Scientist: A valine on a strand, with a glutamate on either side, marks this site on a thioesterase domain-containing protein from Trichosporonaceae.

The target is: MATETEQRQQQDTATDSRTRTMVPAVEEDTVLLARWLRRMPFAGDTFASSCRAIEAEPLPPINAKGGRDAEGWTAVYEVTVKPEWVNGMGGLHGAAAAWIVDMFTNTSINRLATDTWNPWGPSINIEMNYYAPAMIGTRLRVETVIERMGASISTCRCLISDATTGRRVAGGMHTTMRPAGRKHNPNILLLPERKKPFAKL

The starting nanobody is: DVQLVESGGGVVQPGGSLRLSCVASGYNFGLYSMGWYRQAPGKEREKVAHISFFGSAFYADSAKGRFTISRDESKNTVYLQMNSLRPEDTAAYYCRARDSAKSADYWGQGTLVTVSS

Structure prediction before any mutation:
Amino acid sequence: MATETEQRQQQDTATDSRTRTMVPAVEEDTVLLARWLRRMPFAGDTFASSCRAIEAEPLPPINAKGGRDAEGWTAVYEVTVKPEWVNGMGGLHGAAAAWIVDMFTNTSINRLATDTWNPWGPSINIEMNYYAPAMIGTRLRVETVIERMGASISTCRCLISDATTGRRVAGGMHTTMRPAGRKHNPNILLLPERKKPFAKL
Amino acid sequence: DVQLVESGGGVVQPGGSLRLSCVASGYNFGLYSMGWYRQAPGKEREKVAHISFFGSAFYADSAKGRFTISRDESKNTVYLQMNSLRPEDTAAYYCRARDSAKSADYWGQGTLVTVSS
Repeated sequence: MATETEQRQQQDTATDSRTRTMVPAVEEDTVLLARWLRRMPFAGDTFASSCRAIEAEPLPPINAKGGRDAEGWTAVYEVTVKPEWVNGMGGLHGAAAAWIVDMFTNTSINRLATDTWNPWGPSINIEMNYYAPAMIGTRLRVETVIERMGASISTCRCLISDATTGRRVAGGMHTTMRPAGRKHNPNILLLPERKKPFAKL
Repeated sequence: DVQLVESGGGVVQPGGSLRLSCVASGYNFGLYSMGWYRQAPGKEREKVAHISFFGSAFYADSAKGRFTISRDESKNTVYLQMNSLRPEDTAAYYCRARDSAKSADYWGQGTLVTVSS
């Protein structure tokens, strides 16, 4: 049930240099993430096959308007580069990197939804920067940060790095706009009528 | 390798101001997100503010409108300007640096802020 991963969890409060601020994911979180990604008709299955949920800050509390004040909220995922994601030189294709930015920022935005509020909307801008190649088998760490979450516009930034070496691979910014006047639908727009699958378990 | 040293804590009356500093050494300052956390006695450590790896500042609700985080890259320093201080702001304040590419966290040893009459 996604309720465990949506709730705040006690962080390790030790005062030494290893005090954590992120809540580690459990295996169920990866199962739910993969199920969510497989529902995307464009490339969802191949990316879901190697994804992992890694960690996230506790979800911000629901505010008086029924949403969340989520600016700054950080979540981390991982995917491992598969052969079908590479360009002609054998490294991660720029379009696959853009898919990762698109879908994992979108995933982070959707995780913030409540029963009465979903900040998701269609993309109006995706900006990419490319830093280094990533070869087949590279574990990619995907960190997202909500930069802005207003009434209609959400902006989420993403850094893709080699999880082993820390080398930056790509980065991006994804801006979405919720259409005016649309009522909240707790089901994800790509899967109309679906109840909150993470929360029901 | 990475060292963080906080300063600027002290005793101040309610409504007063303090400016905390965190000097960082041993790394490229522009590659890290930097932030301030605090811990009052008997309570859990909580985020106060941070500057992300792309340079944007974010604040906890308890800090919005009163505190300002900033960085001076030429001095490898992150600041927390605290205004309109209240007794509930009394805590040890800790600087944190996070290498988002490696998920590595570094903490300073803390500086004490006491807000009392």

How do they meet?

Colleague: Every structure and binding effect here is a computed estimate that experiments would have to confirm. Numbering runs sequentially along each chain, without an antibody scheme. That valine is target V145, and binder F53, F54 and F58 in CDR2 gather around it. Binder R98 in CDR3 forms salt bridges with target E55 and E143, while framework residues meet the target loop at T19 and T21.

Scientist: What does S100T/A101V in CDR3 do?

Colleague: The modelled interaction gets stronger, and this variant becomes the incumbent, the base for further mutations. S100 only grazes target R141, whereas T100 rests against it and makes a backbone hydrogen bond. V101 sits more loosely on target G166 than alanine does. The pose also shifts, bringing binder S52 onto V145 and binder D105 onto T21, so neither mutation earns sole credit.

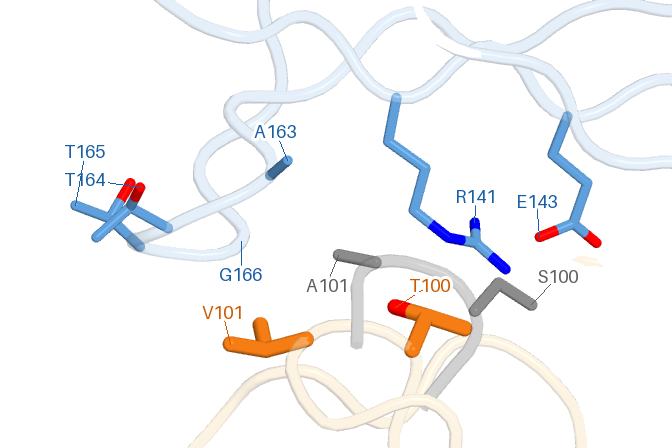
S100T/A101V near target R141, E143 and G166, with the old binder laid onto the new pose, old side chains gray, new ones orange and target residues blue. Each close-up shows one of several predicted models, with close polar atoms joined by dashes; the description keeps to bonds found in a majority of the models.

Scientist: And F53Y/R98V, across CDR2 and CDR3?

Colleague: Computed binding goes down sharply, so the incumbent stays. F53 lies against target E143, V145, C158 and L159, where tyrosine would add a hydroxyl to a largely nonpolar patch. Valine cannot reproduce R98's salt bridges. The variant has no reliable pose, so these reasons are inferences.

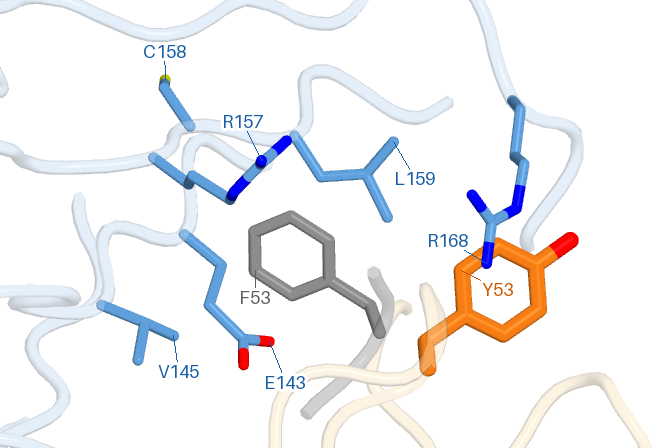
F53Y laid onto the earlier pose, near target E143, V145 and L159.

Scientist: What about F53W/D105L?

Colleague: It is predicted to be strongly deleterious. Tryptophan may be too bulky for F53's place, and leucine lacks the carboxylate that lets D105, in CDR3, hydrogen-bond to target T21.

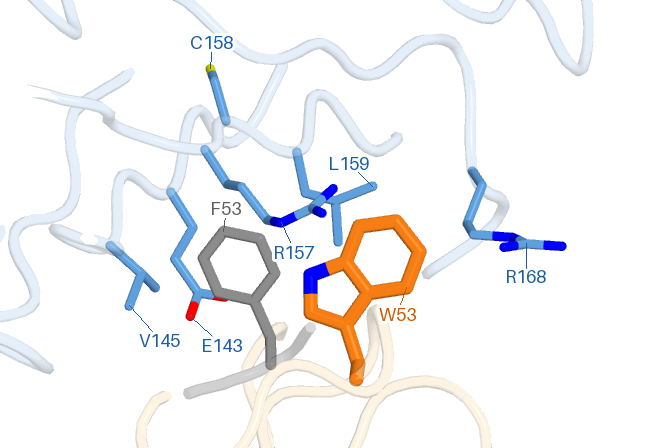
F53W beside target V145, C158 and L159.

Scientist: How does F53L/R96D fare?

Colleague: Predicted binding is much weaker. Leucine stays hydrophobic but gives up the flat ring over target V145 and L159. In CDR3, aspartate shortens the side chain resting on target T21 and reverses its charge. Either could be responsible.

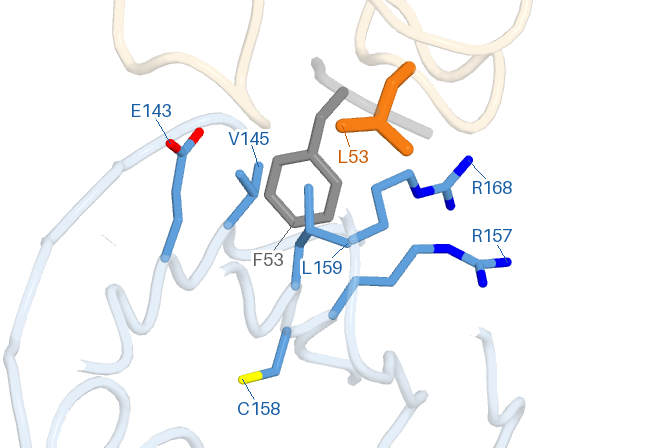
F53L with target V145, L159 and R168.

Scientist: And R98L/D105H, both in CDR3?

Colleague: By the model, it is far less likely to bind. It removes the charge that pairs with target E55 and E143 and replaces the aspartate bonded to target T21, plausibly loosening two polar anchors at once.

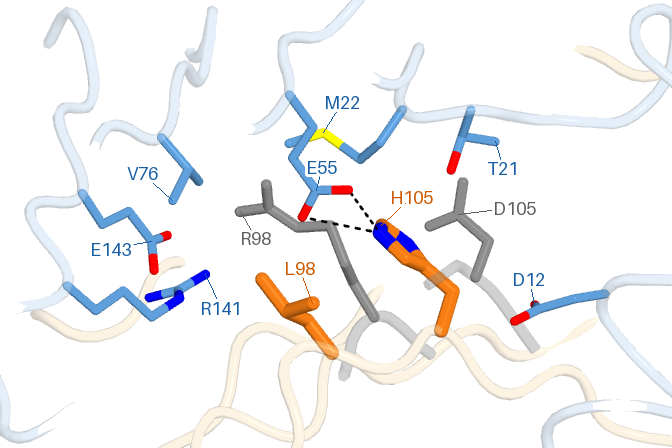
R98L/D105H among target T21, M22, E55 and E143.

Scientist: What happens with R98K/V101I?

Colleague: The modelled interaction gets much weaker. Lysine keeps the charge but may not span two target glutamates as arginine's broad guanidinium does. V101 only brushes the target loop from A163 to G166, though isoleucine could crowd it.

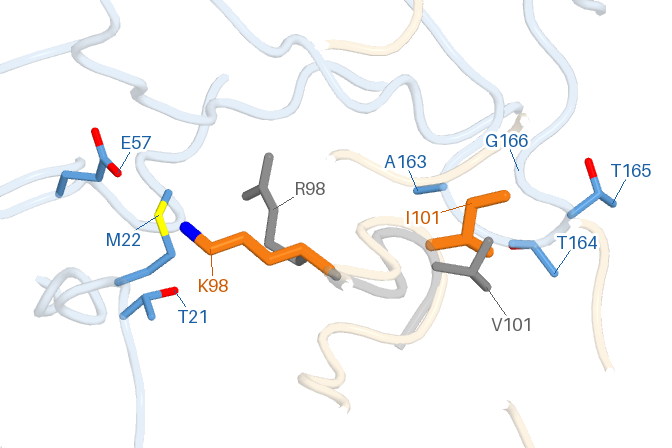
R98K/V101I laid onto the earlier pose, near target M22, E57, A163 and G166.

Scientist: And R98K/Y106W?

Colleague: Computed binding again drops steeply. Binder Y106, at the end of CDR3, has no lasting target contact, so suspicion falls on the shared R98K and its salt bridges, though neither variant isolates it.

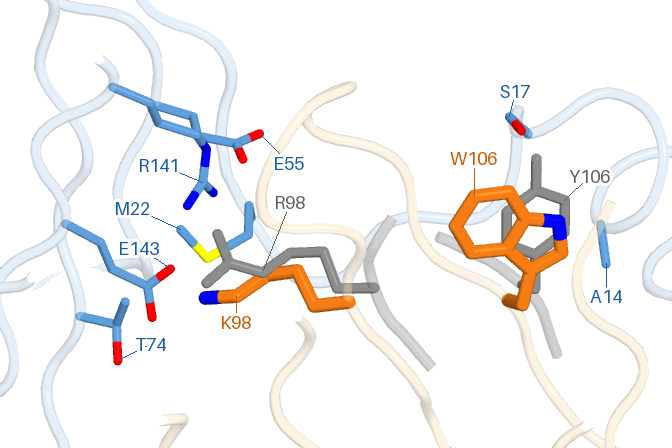
R98K/Y106W with target S17, M22, E55 and E143.

Scientist: What does F29P/Y32K do in CDR1?

Colleague: Predicted binding is much stronger, making this the new incumbent. Neither original residue holds a steady contact. Now P29 grazes target T165 and G166, and K32 lies against target L159 and R168. Lysine's long hydrocarbon stem may suit that surface despite the like charge nearby.

The pose shifts too. Binder F54 moves from target C158 onto V145 and E147, binder T100 reaches target V76, and binder S56 loses its hydrogen bond to E147. The gain could come from either mutation.

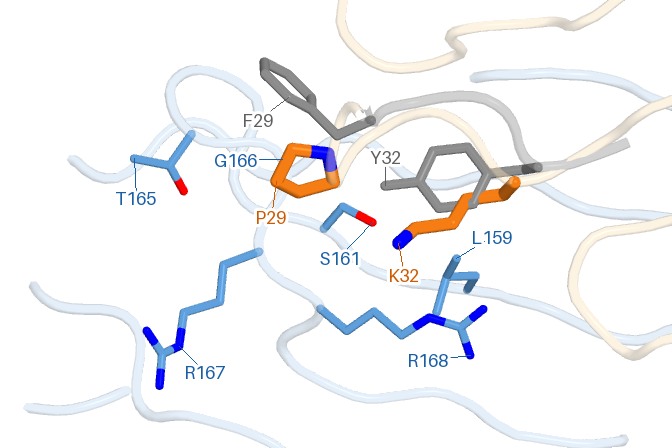
F29P/Y32K near target L159, T165, G166 and R168.

Scientist: How about R96K/D105K?

Colleague: That pair is predicted to be highly deleterious and is not kept. R96 by now only skims target T21, but D105 hydrogen-bonds to its backbone and side chain. A long, positive lysine probably cannot preserve that arrangement.

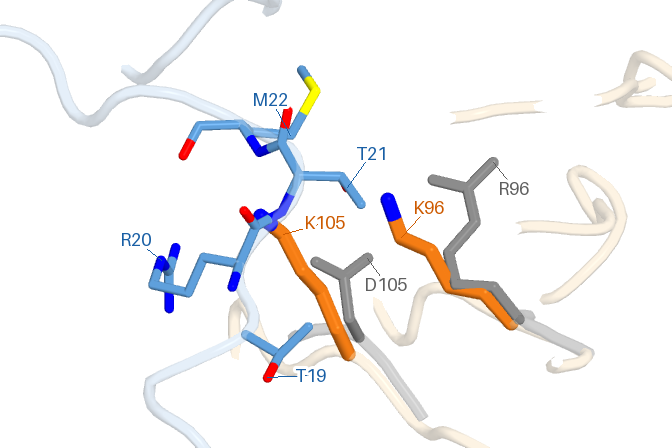
R96K/D105K laid onto the earlier pose, beside target T19, R20 and T21.

Scientist: And S56R/S103R, in CDR2 and CDR3?

Colleague: The modelled interaction weakens greatly. S56 has only slight contact with target E147, while S103 hydrogen-bonds to target R20, E55 and R141. An arginine there would put bulk and positive charge beside two target arginines, a likely mismatch.

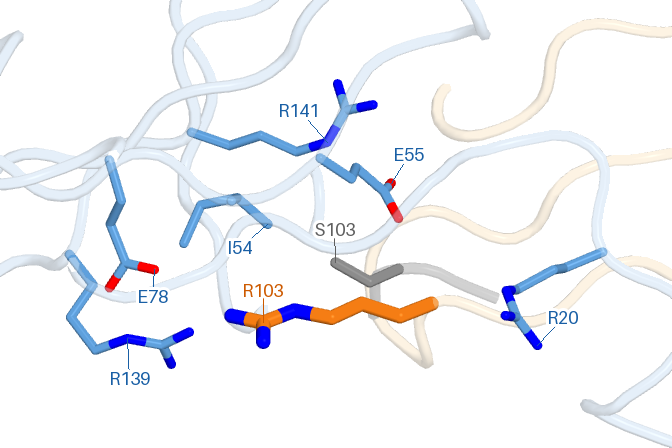
S103R among target R20, E55 and R141.

Scientist: What comes of S52W/T100N?

Colleague: It is much less likely to bind, by the model. Little S52 in CDR2 already touches target V145, so tryptophan may not fit. T100 nestles against target V76 and hydrogen-bonds to E143, and asparagine, though polar, lacks its branched shape and methyl group.

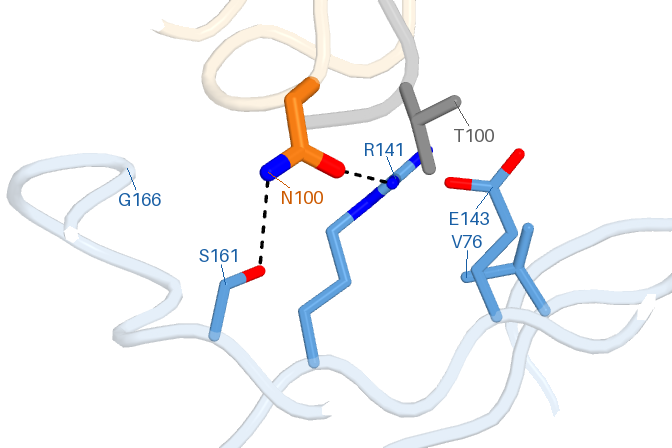
T100N near target V76, R141 and E143.

Scientist: And S52D/S56Q?

Colleague: Computed binding falls a long way. Aspartate would press a charge against hydrophobic target V145, near acidic E147, which seems costly. Glutamine also adds length where serine just reaches E147.

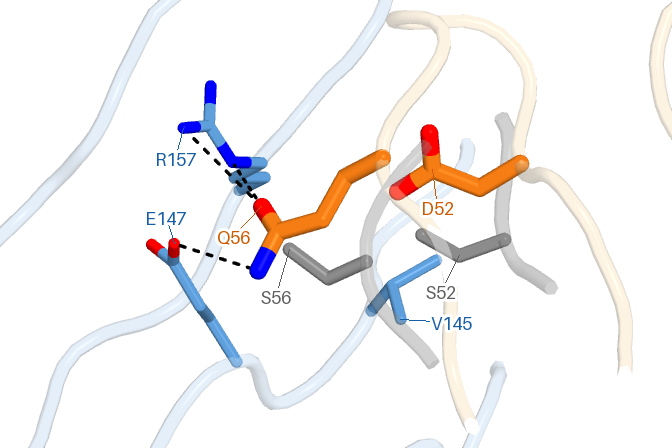
S52D/S56Q beside target V145, E147 and R157.

Scientist: What about L31I/R96F, in CDR1 and CDR3?

Colleague: It is predicted to be beneficial and becomes the incumbent. The mutated residues' contacts don't explain why: position 31 has no stable contact before or after, and F96 skims target T21 as arginine does. The effect may be indirect, since binder R98 trades its salt bridge with target E55 for one with E57 and gains a hydrogen bond to T21.

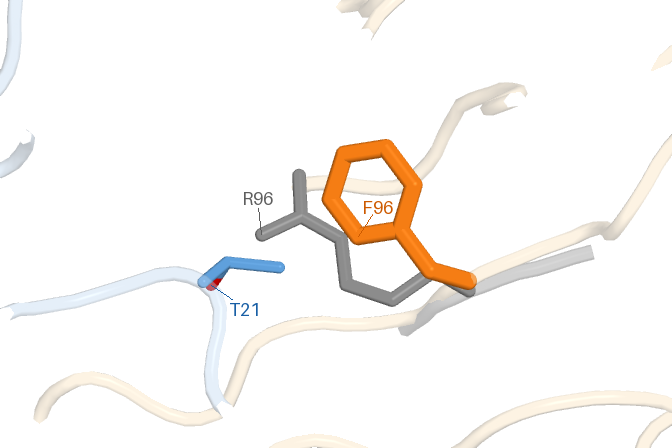
R96F beside target T21.

Scientist: How does T100K/V101E compare?

Colleague: Predicted binding is far weaker, so the incumbent stands. Both original residues make backbone hydrogen bonds with target R141, and V101 now rests on target A163 and G166. Long, charged side chains may disrupt this close fit, even with acidic target E143 near the lysine.

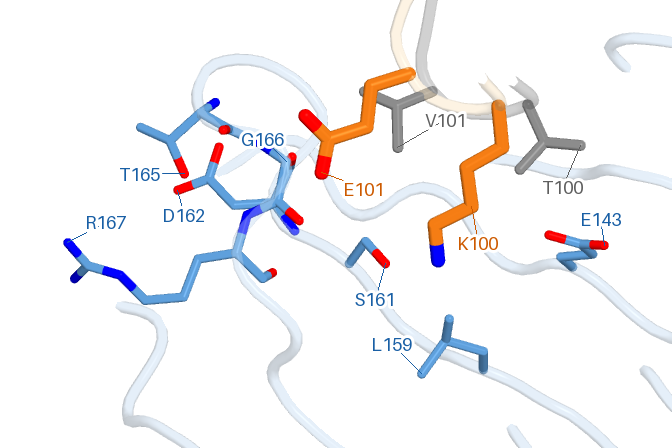
T100K/V101E laid onto the earlier pose, near target E143, S161 and G166.

Scientist: And F54T/S56N in CDR2?

Colleague: Computed binding goes down markedly. F54's ring covers target V145, E147 and R157, a surface threonine is probably too small to span. Asparagine near E147 may also contribute.

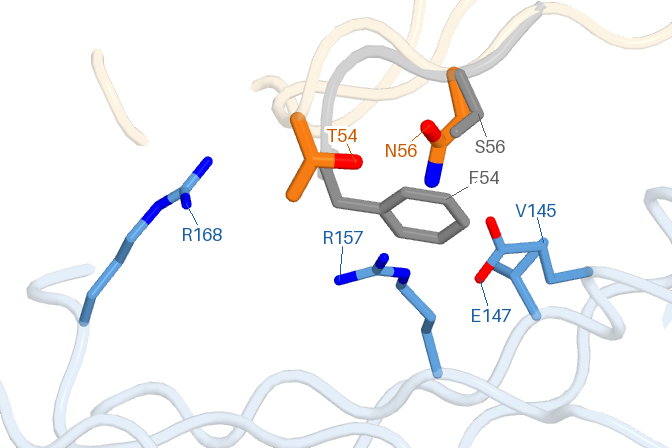
F54T/S56N laid onto the earlier pose, with target V145, E147 and R157.

Scientist: What does S56Y/R98L do?

Colleague: The modelled interaction gets far weaker. Leucine might still touch target M22, but its side chain cannot supply R98's salt bridge to E57 or hydrogen bond to T21. Tyrosine meanwhile adds bulk beside target E147.

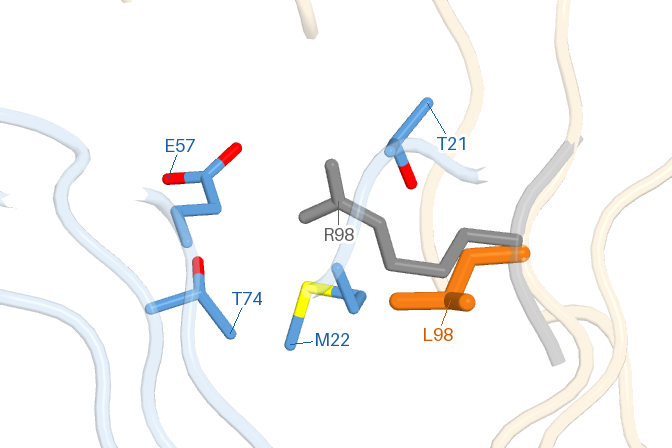
R98L laid onto the earlier pose, near target T21, M22 and E57.

Scientist: Which design is best overall?

Colleague: The one carrying F29P/L31I/Y32K/R96F/S100T/A101V. Its predicted binding is much stronger than the starting nanobody's, and its interface is modelled with confidence.

Its sequence is: DVQLVESGGGVVQPGGSLRLSCVASGYNPGIKSMGWYRQAPGKEREKVAHISFFGSAFYADSAKGRFTISRDESKNTVYLQMNSLRPEDTAAYYCFARDTVKSADYWGQGTLVTVSS

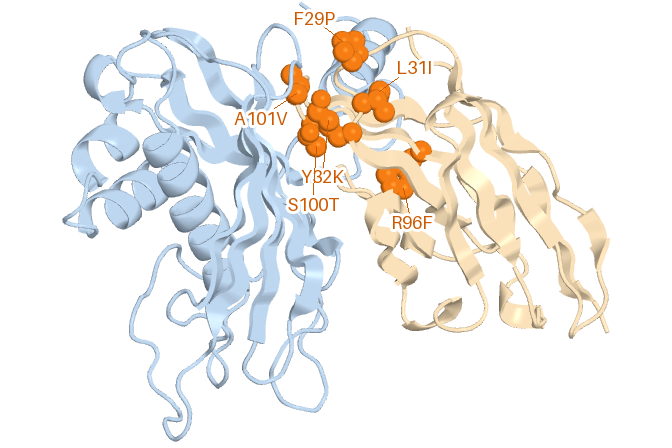
The whole final complex, with the target pale blue, the binder pale orange and side chains that differ from the start as orange spheres.

Scientist: So what does this target want from a binder?

Colleague: The predictions favor phenylalanines at binder positions 53, 54 and 58 around target V145, with a small serine at 52. In CDR3 they favor arginine at 98 reaching target E57, compact T100 and V101 along the strand at target R141, serine at 103 for hydrogen bonds, and aspartate at 105 against target R20 and T21. Binder K32 adds contact with target L159 and G166, although its predicted benefit appears only together with P29, as F96's does with I31. Framework Y37, K47 and W107 support the interface but are untested.

The predictions argue against replacing R98, even with lysine, changing F53, F54 or D105, enlarging the serines at 52, 56 and 103, or charging 100 and 101. Because the mutations all come in pairs, each preference for a single position remains an inference.